# Side-chain swaps in a minibinder against a C-type lysozyme inhibitor domain

The target was a C-type lysozyme inhibitor domain-containing protein from Alphaproteobacteria.

Target sequence: MRGFAAITVSVLAGSVSTVQADVLQIELPGAVEQVEAVYRCPDTEISATYYNAESNALAVLRFGDQTLVMTNVLAASGAKYAGGPYVWWTKGETADLYDLMKGEDAAPVSCTEVK

The starting minibinder, 82 residues long: SRRRIERRALRRFRRTGQLTEADFAFLQRFLGRGMARRFLGALEAYYEKHRNDPSLSPQDRIWLALNYRLFRAFFLRAIRAQ

In silico complex, binder last:
């Protein structure tokens, strides 16, 4: 804010060029580890980028024309992410995409990681 | 019983770093301070054993770190709430 918006000047110019897309820059403590994965689903393919920073973990899913930013939440097993109406739950090479707007009993879209 | 469920869950957690969905749901409602301390100890031991294991896949390393942070917060909250 006070001149230290210039700390991220290269990124704070994140006033992106178009109204269709923008850039969000988030300063997180520690180093950020990035892992990519692609999943095959019955009717689509989902690309996932996982970001792991000390106290935060995000998953960014891309499928169709959607980009979904999700945050890691506590689960009994696997890795569970929530964002908007969706839950993305990974266990080994499988991942399930839940749409919470479809109700608690709705079956997820079940996907498998492409090796 | 409550104690039997807690002991079963702790055994699995020590071995795998994981809980079943049923045991997790039970612990979310009924976990006491003493047992929470035991789970926290098990968590720390599991994490130390595996955190620098070079054979872990990138996915498994992410899972280990995520679950460590979230379970630690969960067990510490149970310790403080009592």
């Amino acid at each position: 804010m006070r001149g230290f918006a210039a700390i991220t000047v290269s990124v704070l110019a994140g006033s992106v060029s178009t109204v269709q897309a923008d850039v969000l820059q988030i300063e997180l403590p520690g180093a950020v580890e990035q892992v990519e994965a692609v999943y095959r689903c019955p009717d689509t393919e989902i690309s996932a980028t996982y970001y792991n920073a000390e106290s935060n973990a995000l998953a960014v899913l891309r499928f169709g024309d959607q980009t979904l930013v999700m945050t890691n939440v506590l689960a009994a097993s696997g890795a569970k992410y929530a964002g908007g109406p969706y839950v993305w739950w990974t266990k080994g090479e499988t991942a399930d995409l839940y749409d919470l707007m479809k109700g608690e009993d709705a079956a997820p879209v079940s996907c498998t990681e492409v090796k | 019983s409550r104690r039997r469920i807690e002991r079963r869950a702790l055994r699995r957690f020590r071995r795998t770093g994981q809980l079943t969905e049923a045991d997790f749901a039970f612990l979310q409602r009924f976990l006491g301070r003493g047992m929470a301390r035991r789970f926290l100890g098990a968590l720390e031991a599991y994490y130390e054993k595996h955190r620098n294991d070079p054979s872990l896949s990138p996915q498994d390393r992410i899972w280990l770190a995520l679950n460590y942070r979230l379970f630690r917060a969960f067990f510490l909250r149970a310790i403080r709430a009592q």

The site on the target combined strand residues, including V35, Y50, N72 and W89, with loops at E54–S55, V73–G78 and G92. The binder met it with helix 4, helix 2 and the loop carrying its Q18 and L19.

All structures and binding outcomes here were computed, not measured. Each mutant was made by swapping residues in the template, meaning the best binder so far.

## Q59->M/W63->E

Against the starting design, Q59->M/W63->E had a large predicted advantage and became the template. On helix 4, residue 59 traded a hydrogen bond to target Y39 for packing against target Y50. Binder E63 kept the tryptophan's hydrogen bond to the target's G78 backbone and also reached that of G92. Both side chains plausibly suited their surroundings better, but their contributions could not be separated.

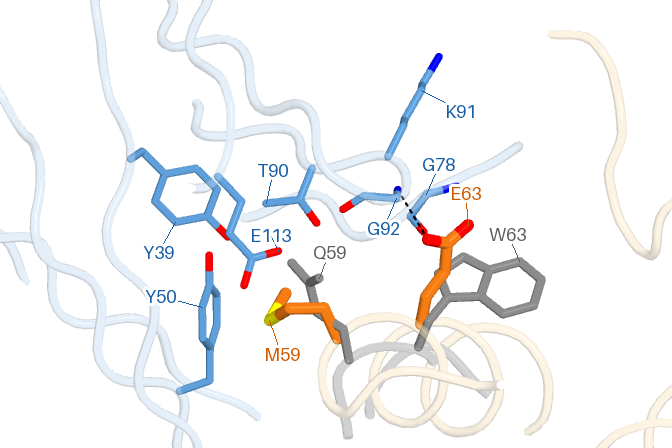
Q59->M/W63->E near target Y39, Y50, G78 and G92, with old side chains gray, new ones orange and target residues blue. Each close-up shows one of several predicted models, with close polar atoms joined by dashes; the description keeps to bonds found in a majority of the models.

## F71->I

Compared with the template, F71->I lost predicted affinity. The helix 4 phenylalanine had rested on target A76, whereas isoleucine only grazed target L74–A76. Binder L19 and E21 also lost their hydrogen bonds to the target's A76 backbone, suggesting that the ring helped seat this loop.

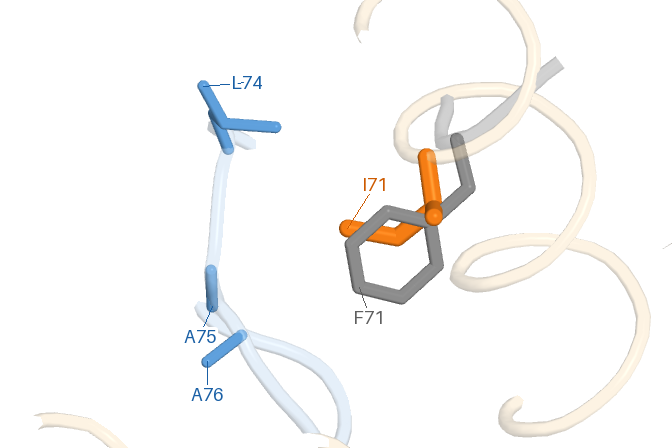
F71->I beside target L74, A75 and A76.

## M59->L

As for M59->L, modelled binding stayed about where it was, and methionine was retained. Leucine still touched target Y50 and added target V35, A37 and E113, but binder E21 and E63 lost hydrogen bonds, perhaps offsetting the wider packing.

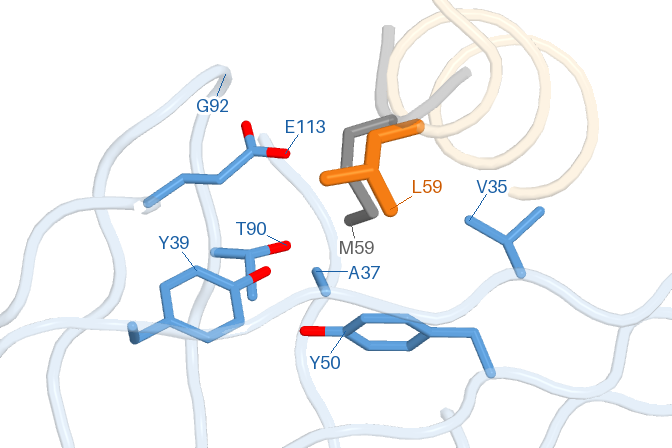
M59->L among target V35, A37, Y50 and E113.

## E21->H

Predicted binding deteriorated sharply after E21->H. The helix 2 glutamate had hydrogen-bonded to the target's A76 backbone and lain against target W89, while histidine merely brushed that alanine. The same bond had vanished harmlessly with M59->L, so losing the tryptophan contact or the charge may have mattered more.

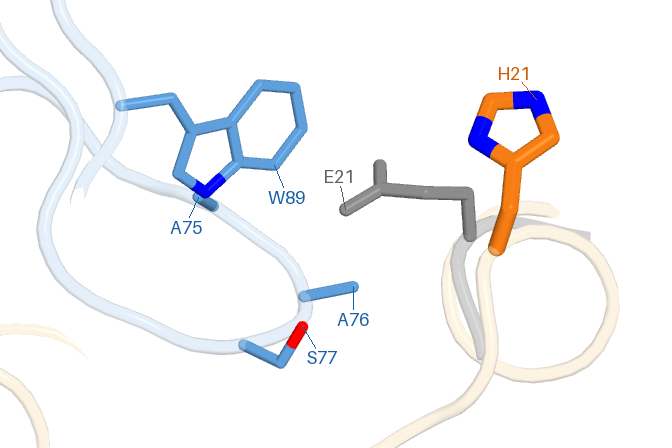
E21->H near target A76 and W89.

## F71->M

The swap F71->M loosened the binder's predicted grip. Methionine preserved the contact with target A76, although binder E21 let go of that residue. Taken with the isoleucine result, this suggested a need for the flat aromatic ring beyond simple hydrophobicity.

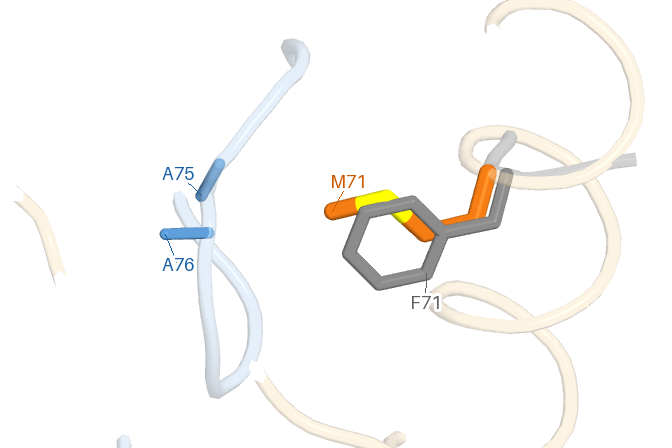
F71->M beside target A75 and A76.

## F24->L

Computed affinity rose with F24->L, which joined the template. From helix 2, leucine covered target L74, A75 and A76, just as phenylalanine had. Binder L19 now also leaned on target A76, and binder N67 hydrogen-bonded to the target's G78 backbone. The smaller side chain may have let its neighbors settle closer.

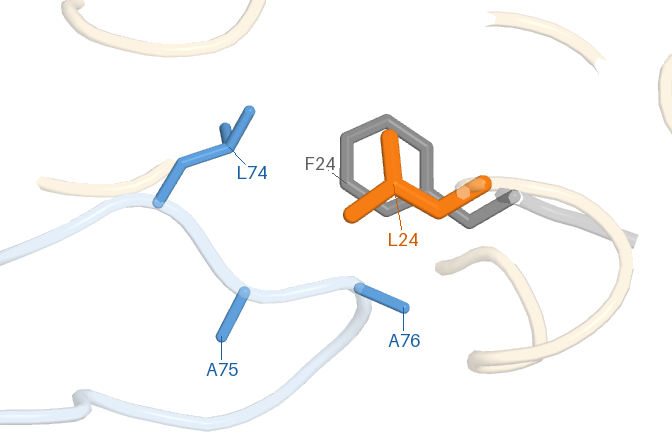
F24->L against target L74, A75 and A76.

## T20->S/L70->N

T20->S/L70->N against the template was a predicted tie, and the pair was not adopted. Binder loop residue 20 scarcely reached target A76 in either form. On helix 4, residue 70 exchanged nonpolar contact with target L74 for a hydrogen bond to target N72, while binder E21 lost its hold on target A76.

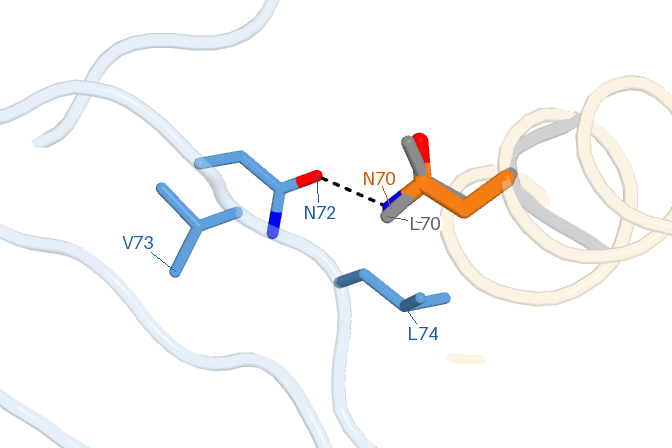
L70->N near target N72, V73 and L74.

## Q18->T/L66->N

Relative to the template, Q18->T/L66->N showed essentially no change in predicted affinity and was set aside. Threonine maintained the binder loop's contact with target S77. On helix 4, asparagine stayed against target N72 but left target A57, hydrogen-bonding instead to target N52 and Y81. These polar partners may have compensated for the lost hydrophobic contact.

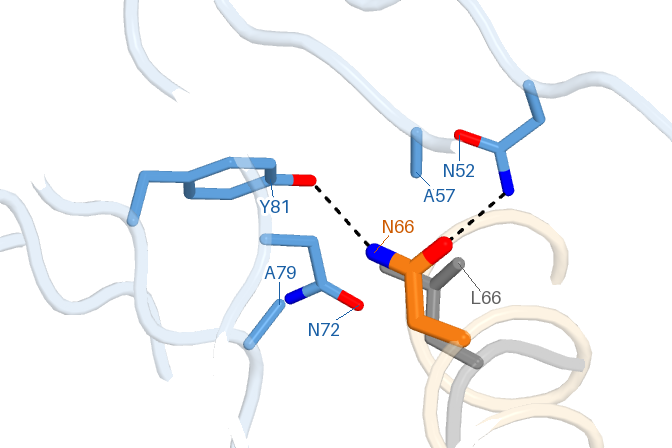
L66->N among target N52, A57, N72 and Y81.

## E63->D

With E63->D, modelled binding got worse. Glutamate had touched target G78 and bonded to its backbone, whereas aspartate only skimmed target A79, T90 and G92. The charge was unchanged, so the likely problem was reach, aspartate being a methylene shorter.

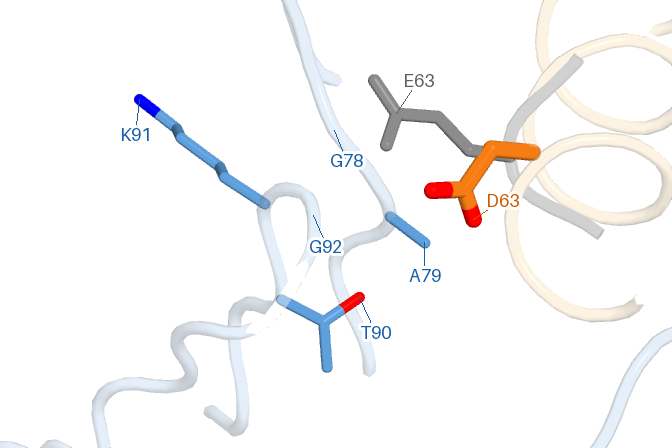
E63->D near target G78, A79, T90 and G92.

## L24->M

Predicted binding weakened after L24->M. Methionine held target L74 and A76 but missed A75 between them, and binder N67 lost its bond to the target's G78 backbone. Branched leucine apparently fitted this loop better than a flexible, unbranched chain.

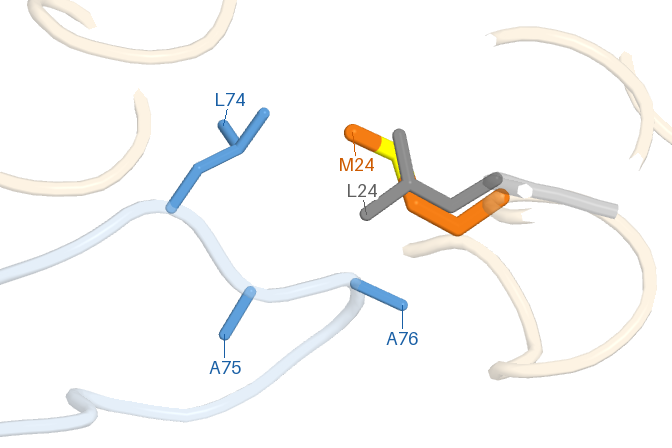
L24->M against target L74, A75 and A76.

## L24->V/N67->S

Altering the binder by L24->V/N67->S slackened its computed hold. Valine kept target A76 but gave up target L74 and A75. Serine, on helix 4, lost the bond to the target's G78 backbone and found no lasting partner. Either shortening could have caused the decline.

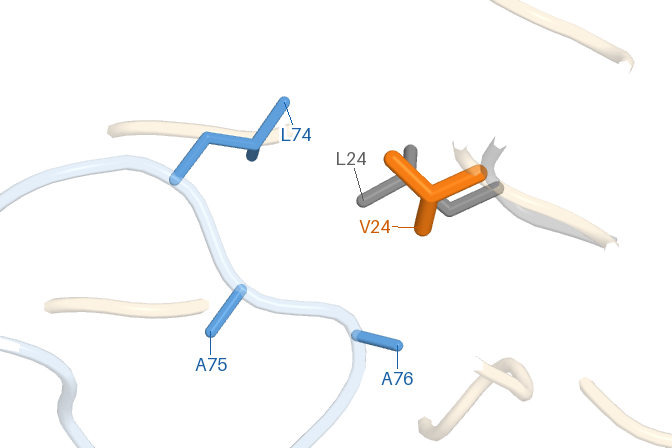
L24->V beside target L74, A75 and A76.

## I62->W/N67->H

Expected affinity dropped with I62->W/N67->H, both on helix 4. Tryptophan retained isoleucine's contacts with target V35, Y50 and N52 and spread onto target E33, Q34 and Y51. Histidine kept the bond to the target's G78 backbone and touched target S77, but binder E63 lost its own bond to that backbone. The extra bulk may have disturbed the fit despite covering more surface.

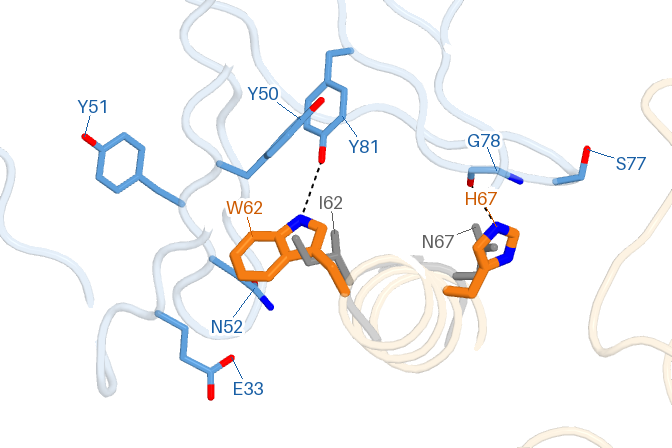
I62->W/N67->H near target E33, Y50, N52, S77 and G78.

## Q18->E

Between Q18->E and the template, the prediction was a draw, so glutamine stayed. Both side chains lay against target S77, and no other contact changed. This loop position seemed indifferent to a negative charge.

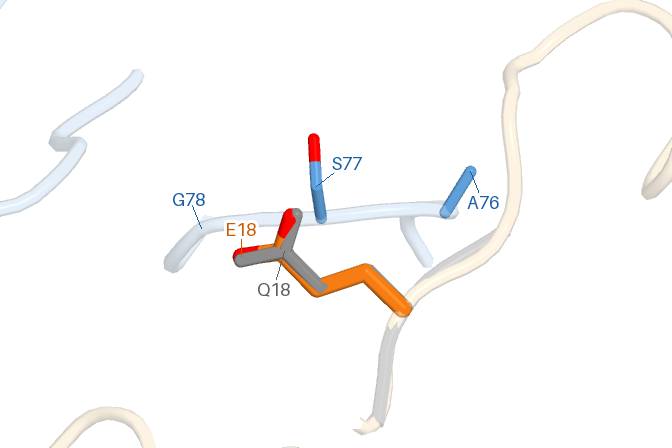
Q18->E beside target A76, S77 and G78.

## D60->A/R69->K

The mutant carrying D60->A/R69->K on helix 4 showed about the template's predicted affinity and was not kept. Alanine gave up only a glancing contact with target G92. Lysine lost arginine's packing against target E54 but preserved the hydrogen bonds to the target's A53 and E54 backbone, so either long, cationic donor seemed adequate.

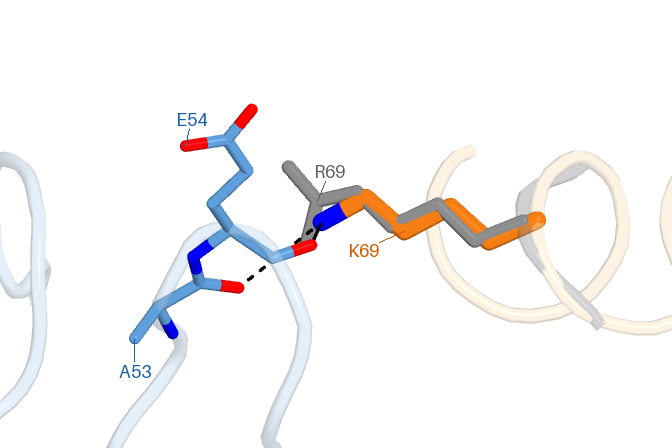
R69->K next to target A53 and E54.

## M59->F/E63->I

For M59->F/E63->I, modelled binding got far worse. Phenylalanine kept target Y50 and added target V35 and T90, while binder I62 lost contact with that tyrosine. The new isoleucine touched target G78 and A79, but its side chain could not hydrogen-bond. Losing glutamate was a plausible cause, given E63->D, although crowding by the ring could not be excluded.

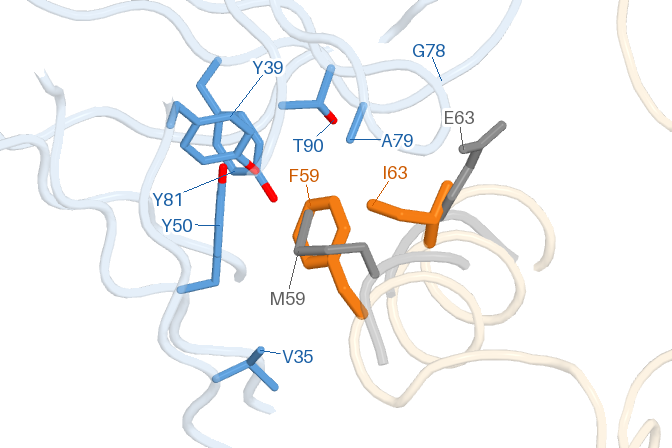
M59->F/E63->I among target V35, Y50, G78, A79 and T90.

## M59->E/R69->E

Computed binding deteriorated after M59->E/R69->E. Binder E59 left target Y50 for target G92 and formed a salt bridge with target K115, but sat near the like charge of target E113. Binder E69 still touched target E54, without arginine's backbone hydrogen bonds. Repulsion, lost packing and the missing donor could each have contributed.

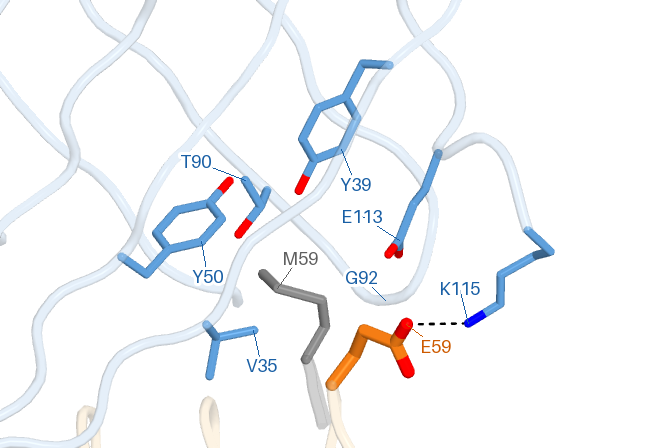
M59->E near target Y50, G92, E113 and K115.

## D60->E/L70->N

D60->E/L70->N tightened the predicted grip, and both swaps were kept. Binder N70 again traded target L74 for a hydrogen bond to target N72, while binder E60 remained at the fringe of target G92. Binder E63 exchanged its bond to target G78 for bonds to the target's T90 and K91 backbone. Since L70->N had only tied when paired with T20->S, residue 60 may have helped indirectly, but its own contacts did not explain the gain, and neither swap was tested alone.

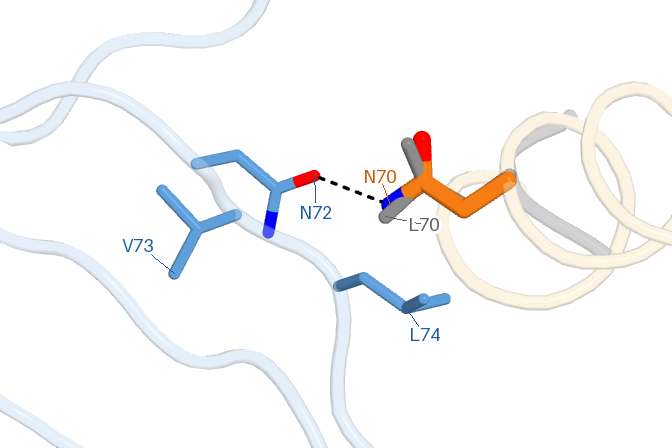
L70->N alongside target N72, V73 and L74.

## The design carrying F24->L/Q59->M/D60->E/W63->E/L70->N

This was the best design overall, with a confidently modelled interface and far better predicted binding than the start.

Its sequence: SRRRIERRALRRFRRTGQLTEADLAFLQRFLGRGMARRFLGALEAYYEKHRNDPSLSPMERIELALNYRNFRAFFLRAIRAQ

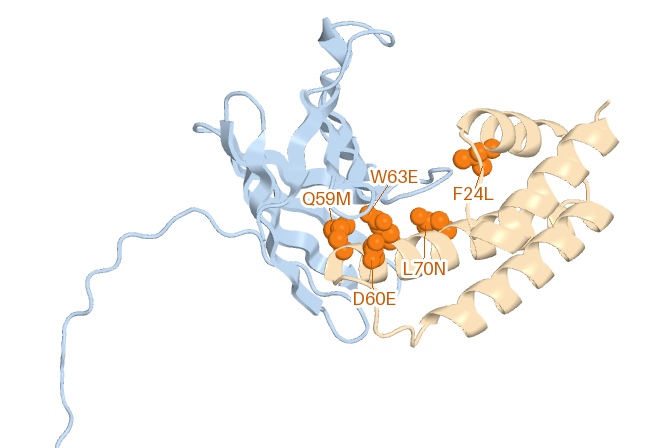
The whole final complex, with the target pale blue, the binder pale orange and side chains that differ from the start as orange spheres.

Around the target's L74–G78 loop, the predictions favored a binder with leucine at 24, phenylalanine at 71 and a glutamate at 21 that also reached target W89. Binder L19 and N67 added hydrogen bonds to that loop's backbone.

Along binder helix 4, they favored methionine or leucine at 59 and isoleucine at 62 against target Y50, a full-length glutamate at 63, and arginine or lysine at 69 for the target's A53–E54 backbone. Binder E60 and N70 were favored as a pair, while positions 18, 20 and 66 appeared tolerant of the polar swaps tried.

The predictions argued against histidine at binder position 21, methionine at 24, aspartate at 63 and removing the ring at 71. Less certainly, because the swaps came in pairs, they also disfavored shortening 24 and 67, adding aromatic bulk at 59, 62 and 67, making 63 nonpolar, and placing acids at 59 and 69, near the target's own glutamates.